# Side-chain requirements of a minibinder for 5-hydroxymethyl-dUMP N-hydrolase

The binder covers a surface of chordate 5-hydroxymethyl-dUMP N-hydrolase formed by an exposed strand edge and its flanking helices. The 68-residue minibinder pairs its third strand with that edge, setting its sheet against the helices on one side and its own helix against the other side.

Target sequence: MIHFKGLIFYHYSAGDDVAIHTQDMAWLEESDVVVAEVTQPSLGVGYEIGRAVAWKKRILCLYRPDDGKGLSAMVRGAHDGKNFIVKDYQEPEVPGILKEFLSSS

Starting binder: MIRELTLFVRMDENGEMQVKPLPGDEESIEKNKDFVEKKLTVIDEFYKKGLNKGNVLIVFAYYEEDNQ

Here is the predicted structure of the unmutated complex.
Amino acid sequence: MIHFKGLIFYHYSAGDDVAIHTQDMAWLEESDVVVAEVTQPSLGVGYEIGRAVAWKKRILCLYRPDDGKGLSAMVRGAHDGKNFIVKDYQEPEVPGILKEFLSSS
Amino acid sequence: MIRELTLFVRMDENGEMQVKPLPGDEESIEKNKDFVEKKLTVIDEFYKKGLNKGNVLIVFAYYEEDNQ
């Protein structure tokens, strides 16, 4: 476990893929909101987003537009302005974006 | 290569922010320290002000070039 501002990283024994998946799904289910950085395409992040949608979590997706490829329509097209929010960002904007997302309900 | 980072963030019983990385993601935190600290700083401020008491899952993918 890590407490912020004096970060102490524990090295976990990772276990097998089943243990990792089980832990991730438990934390996702226990979460009230999800913040996903989606600039790099990732099957794992996409899977977590899909499960979060199915469990009706509020989701913020942060995309940094700076490559020749756009964000997948599976993510960008899910934006509804309420429970699934997609934001294109640069780093100085992140605190404001998070404050807006966490403040709304 | 694409690497992933998952953090489970909650407020503990003492009102302090607790952050749990998914097993195996500890190195990814160091490589993305600036991004991680910025998100955690905002969430910590909200916990301290009583504006958020809920759990947050942060998921992140990044491209890691082999420079080593």

All structures and changes in binding described here are computed rather than measured. Each mutant is built on the working design, the best so far, and its swaps are carried forward only if it ranks higher. Swapped residues belong to the binder, and target residues are labelled as such.

## 1. N55->V

Loop residue N55 hydrogen-bonds to the backbone of target E30. With the starting design as the baseline, N55->V lowers predicted affinity. Valine touches target S31 and keeps the main-chain bonds to target D32 and V33, but its side chain cannot hydrogen-bond, which probably explains the loss.

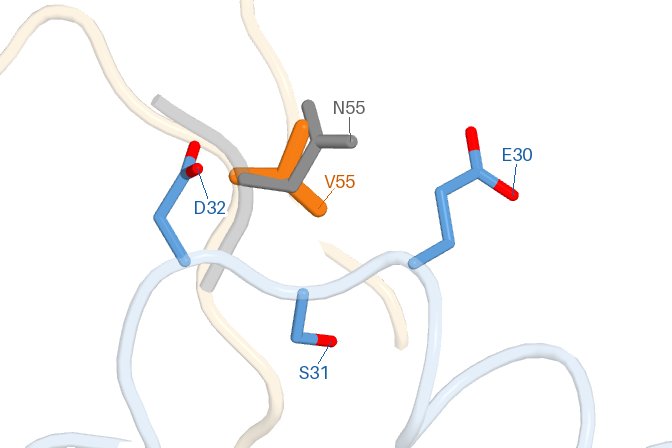
N55->V, with the old side chain in gray, the new one in orange, and target E30, S31 and D32 in blue. Dashes in these pictures mark polar contacts in a single prediction; the text follows the consensus of the predictions, so the two can differ.

## 2. K38->Q + L40->A

On the binder helix, K38 forms a salt bridge with target E91, and L40 rests on target F4. Predicted binding goes down with these swaps. Glutamine hardly reaches the glutamate, while alanine still meets the phenylalanine. Either the lost charge pair or the smaller nonpolar side chain could be responsible.

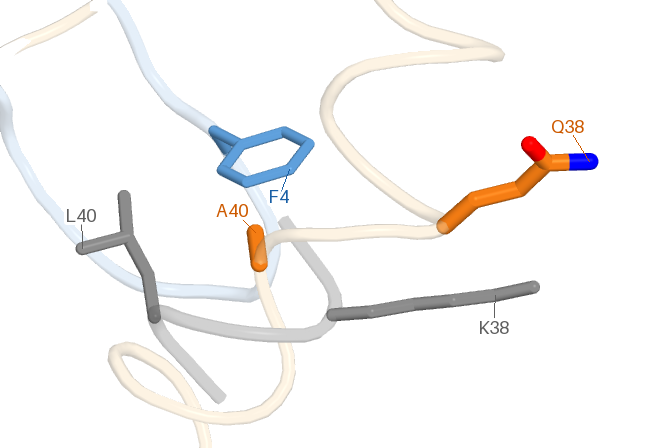
K38->Q + L40->A near target F4, with the old binder laid onto the new pose.

## 3. N52->Y + G54->R

In the loop before the third strand, N52 has no consistent partner and G54 only grazes target D32. This mutant is a stronger predicted binder and becomes the working design. Tyrosine lies against target L102 and arginine against target D32. The extra buried surface plausibly helps, though neither swap can be credited alone.

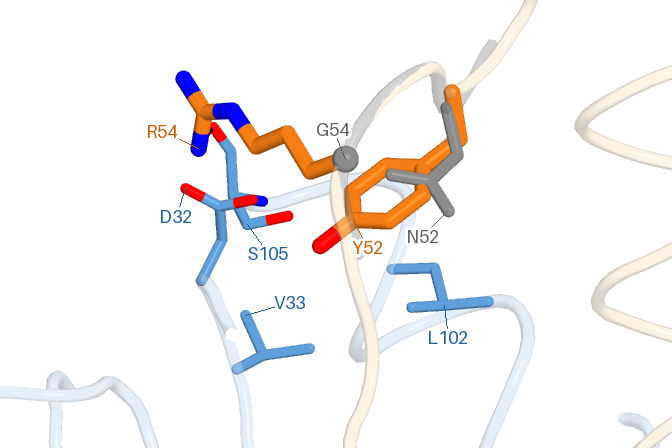
N52->Y + G54->R with target D32, V33, L102 and S105.

## 4. E26->S

E26, early in the binder helix, brushes target I2, H11 and Y12. Swapped into the working design, serine does not appreciably alter modelled binding. It gains a hydrogen bond to target H11, which may merely replace one to water. E26 stays.

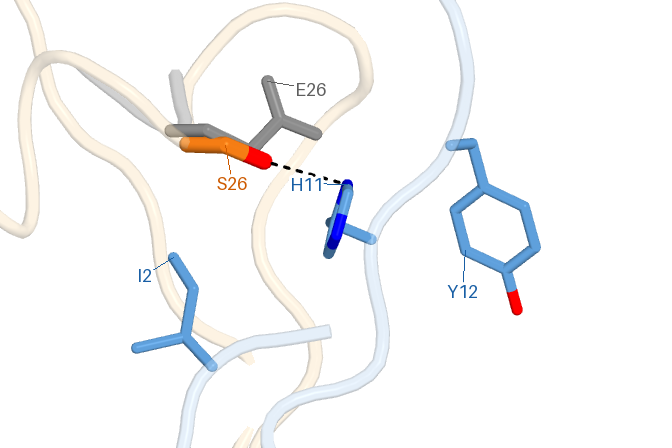
E26->S with target I2, H11 and Y12.

## 5. K20->F

K20, on the second strand, lies against target W27. The computed call on K20->F: better. Phenylalanine keeps that contact and adds target I8 and Y10, a largely nonpolar patch that likely suits a ring better than a charged chain. The swap is carried forward.

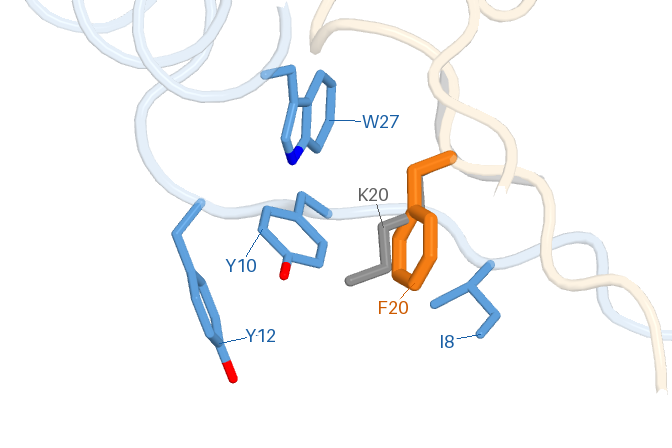
K20->F with target I8, Y10, Y12 and W27.

## 6. Y52->F

Y52 leans on target L102. Against the working design, Y52->F is predicted to leave binding essentially unchanged. Phenylalanine meets the same leucine, suggesting that the hydroxyl contributes little. The working design keeps tyrosine.

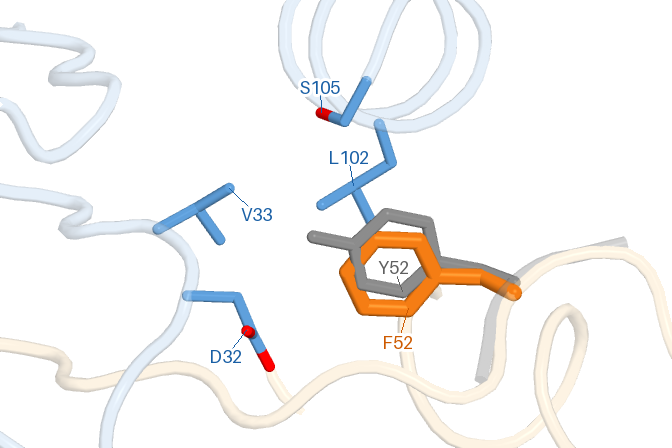
Y52->F with target D32, V33, L102 and S105.

## 7. F8->W

F8, on the first strand, nestles against target W27, E30 and S31. Relative to the working design, F8->W sharply lowers predicted affinity. Tryptophan hydrogen-bonds to target S31 and the backbone of target W27, but binder L57 loses its contact with target W27, and binder K38 loses its salt bridge. The larger ring seems to disturb more than its new bonds repay.

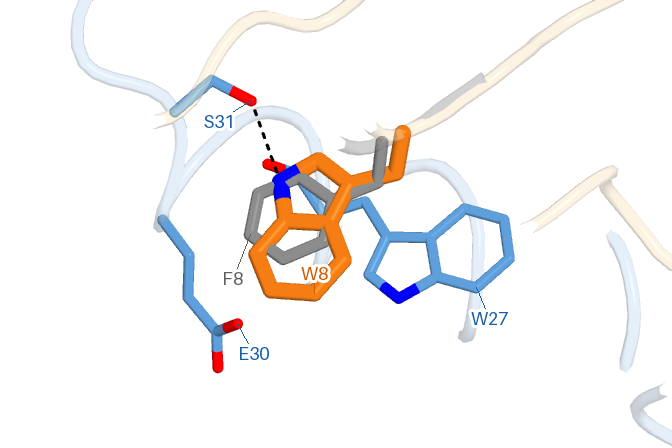
F8->W with target W27, E30 and S31.

## 8. E30->V + V42->E

Binder E30 hydrogen-bonds to the backbone of target M1, and V42 sits against target P95, L98 and K99. With both swaps, predicted binding falls steeply. V30 has no lasting target contact, E42 no longer touches target K99, and binder E45 loses its salt bridge to that lysine. A carboxylate against proline and leucine is a likely cost, although the lost hydrogen bond may also count.

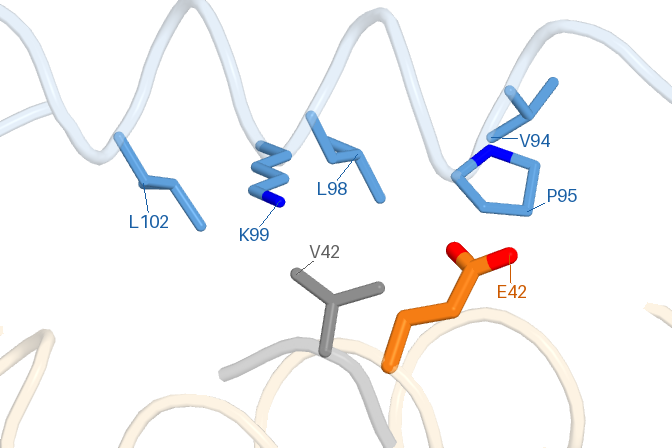
V42->E with target V94, P95, L98, K99 and L102.

## 9. F8->V + F20->Y

F8 contacts target W27, E30 and S31, while F20 contacts target I8, Y10 and W27. Set against the working design, this mutant is a much weaker predicted binder. Valine reaches only target W27 and tyrosine loses target I8. Thinner packing apparently outweighs a new salt bridge between binder R10 and target E30, though the two swaps cannot be separated.

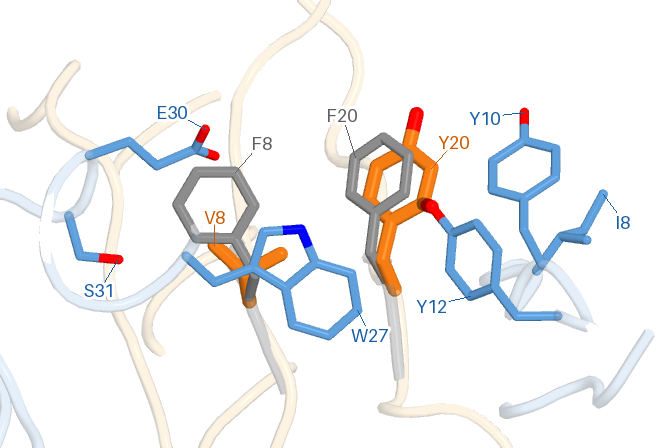
F8->V + F20->Y with target I8, Y10, Y12, W27, E30 and S31.

## 10. F8->R + E37->H

F8 covers target W27, E30 and S31, and binder E37 touches target F4. Together the swaps severely impair modelled binding. Histidine stays on target F4, while arginine forms a salt bridge with target D24. The binder shifts, and its T6 loses a hydrogen bond to target E48, so the new charge pair may come at the expense of the wider fit.

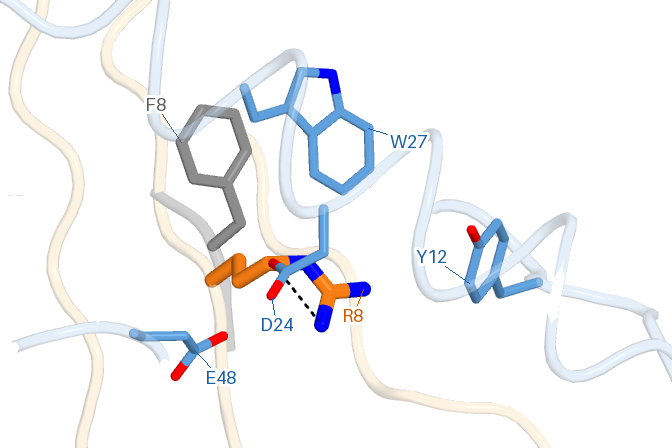
F8->R with target Y12, D24, W27 and E48, the old binder laid onto the new pose.

## 11. F8->V + F35->M

F8 lies on target W27, E30 and S31, and helix residue F35 on target E37. The computed call on this pair: far worse. No reliable bound arrangement emerges, so contacts cannot explain the result. Both mutants containing V8 fare badly, hinting that valine is too small, but it is never tested alone.

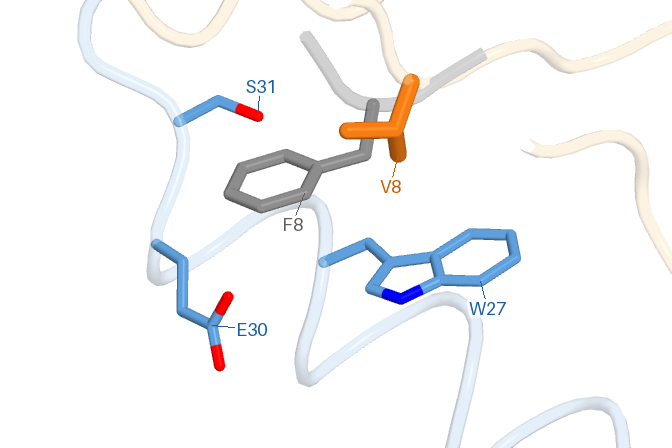
F8->V with target W27, E30 and S31.

## 12. F8->W + V56->L

F8 meets target W27, E30 and S31, while V56, on the third strand, meets target V33. These swaps are predicted to make the working design a poorer binder. Tryptophan again hydrogen-bonds to target S31, and leucine stays on target V33. The loss is milder than with F8->W alone, so leucine may help accommodate the ring, which here retains contact with target E30.

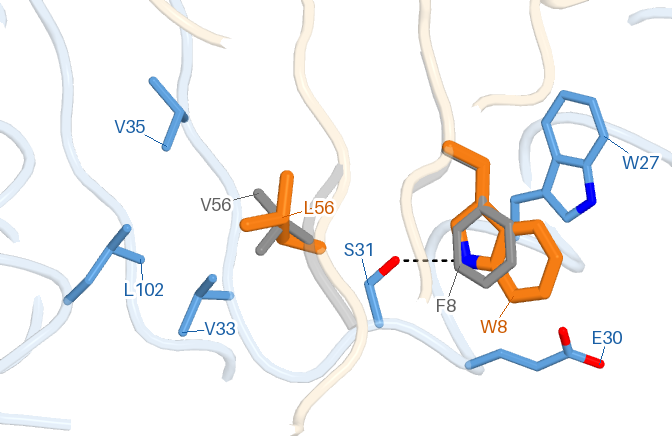
F8->W + V56->L with target W27, E30, S31, V33, V35 and L102.

## 13. V42->E + L57->W

V42 faces target P95, L98 and K99. L57 pairs through its backbone with target V33 and V35 and tucks its side chain against target W27 and L28. The double swap drops predicted affinity far below baseline. The binder cannot be placed with confidence, leaving no contacts to interpret. Charge on a nonpolar patch and crowding beside the paired strands are both possible causes.

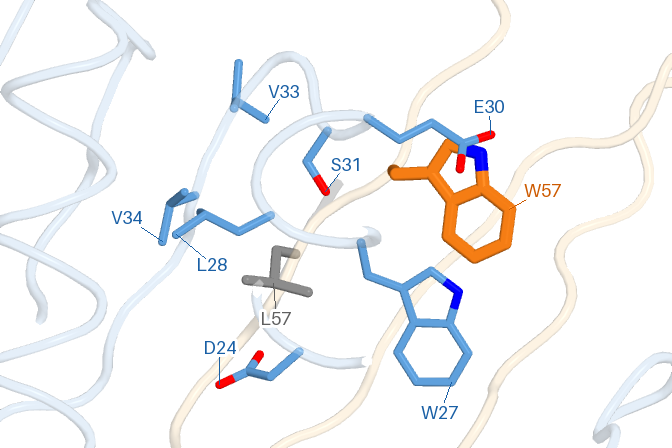
L57->W, laid onto the earlier design's pose, with target D24, W27, L28, E30, S31, V33 and V34.

## 14. K39->L + F60->L

Helix residue K39 lies along target V94 and L98, and F60, on the third strand, touches target E37. Predicted binding rises greatly, and both swaps enter the working design. L39 contacts target V35 and L98, while L60 stays on target E37. Binder V19 gains a backbone bond to target L7, and binder M17 and Q18 reach target F4 and F9, although binder K38 loses its salt bridge. Removing a charge from nonpolar surroundings is a plausible reason, but the share of each swap is unknown.

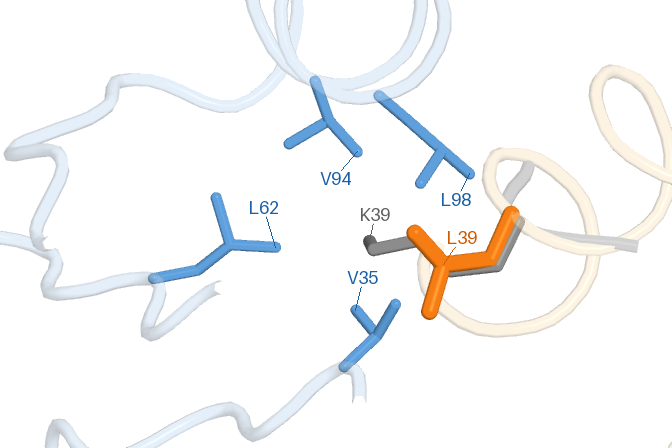
K39->L with target V35, L62, V94 and L98.

## 15. L22->I + E37->R

Loop residue L22 contacts target I20, Q23, D24 and W27. Binder E37 touches target M1 and F4, hydrogen-bonding to the former's backbone. The mutant is predicted to bind about as well as the working design and is not retained. Isoleucine keeps the same partners and arginine lies against target I2 and F4, so comparable packing probably survives.

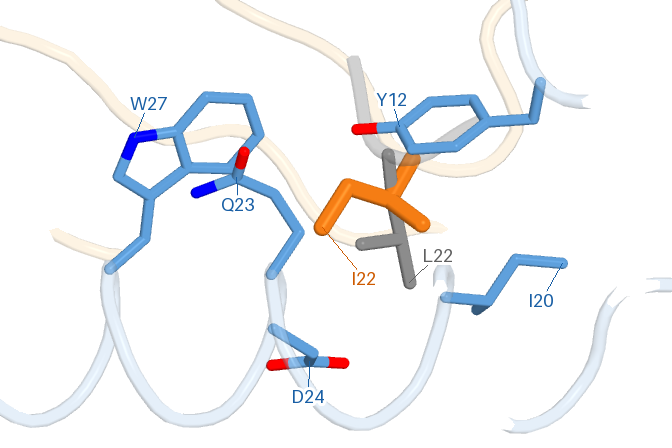
L22->I with target Y12, I20, Q23, D24 and W27.

## 16. P21->M + I29->F

P21, on the second strand, touches target I8 and Y10, and helix residue I29 touches target M1 and I8. The swaps leave modelled binding about the same and are set aside. Methionine, which has the amide hydrogen that proline lacks, forms backbone bonds with target F9 and H11, but phenylalanine only skims target I8. Gain and loss may cancel.

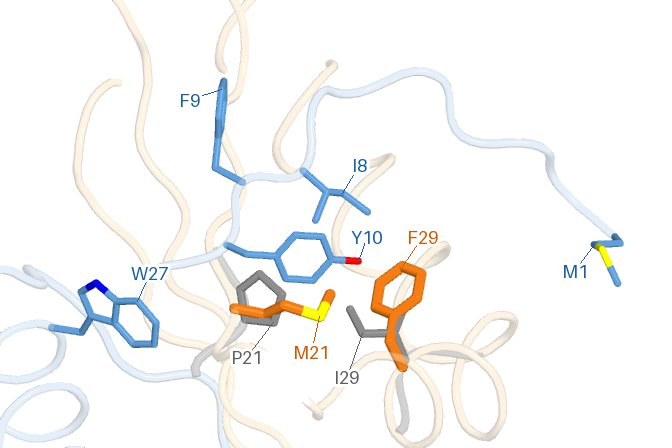
P21->M + I29->F with target M1, I8, F9, Y10 and W27.

## 17. V42->D

V42 rests on target P95, L98 and K99. Against the working design, V42->D is predicted to give a poorer binder. Aspartate keeps the proline and leucine contacts but loses the lysine, and binder V19 loses its backbone bond to target L7. As the glutamate mutants also suggest, this patch probably offers too little compensation for stripping water from an acid.

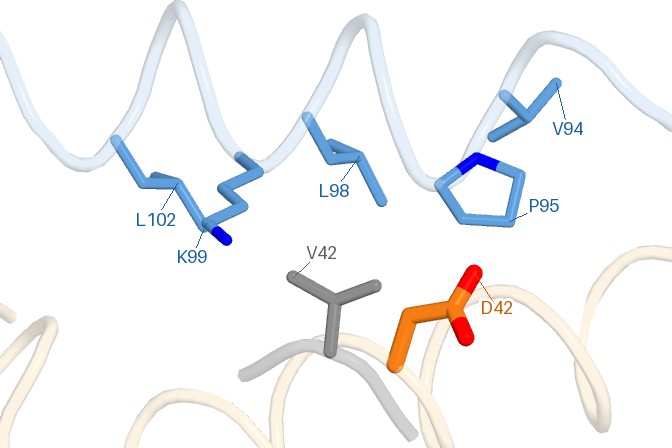
V42->D with target V94, P95, L98, K99 and L102.

## What the target wants from a binder

The best design is mutant 14, which carries N52->Y + G54->R + K20->F + K39->L + F60->L. It is predicted to bind far better than the start, through a confidently modelled interface.

Final binder: MIRELTLFVRMDENGEMQVFPLPGDEESIEKNKDFVEKLLTVIDEFYKKGLYKRNVLIVLAYYEEDNQ

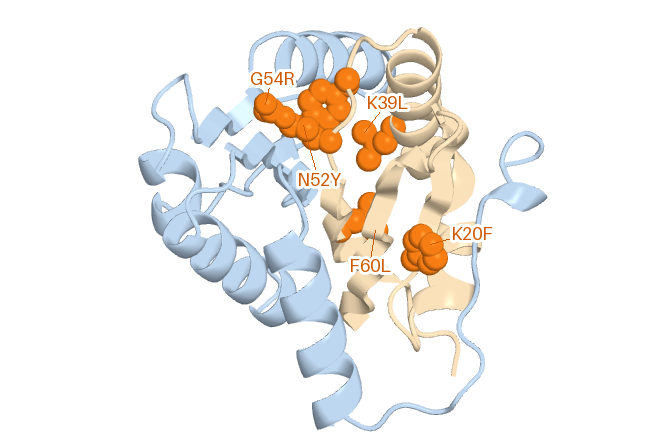
The final complex, with the target in pale blue, the binder in pale orange, and side chains that differ from the start as orange spheres.

The predictions favor a binder anchored by backbone pairing, with binder N55, L57 and V59 running along target D32 to E37, and binder V19 alongside target L7 and F9. Binder position 55 prefers asparagine's hydrogen-bonding side chain to valine. Polar links from binder E4, T6 and E45 to target S42, E48 and K99, respectively, are present in the best design, though no swap tests them directly.

Around this frame, the predictions favor nonpolar side chains of fitting size. Target W27 is best served by phenylalanine at binder positions 8 and 20, leucine at 57, and leucine or isoleucine at 22. The helix bearing target L98 and L102 suits valine at binder position 42, leucine at 39 and an aromatic ring at 52, although the gains with the last two are shared with binder L60 and R54.

The models argue against an acid at binder position 42 and against replacing F8, since every mutant with a larger, smaller or charged residue there ranks lower. Tryptophan at 57 and the pair K38->Q + L40->A are also suspect, on evidence from combined swaps only. A new hydrogen bond or salt bridge is not expected to help when it disrupts the surrounding packing.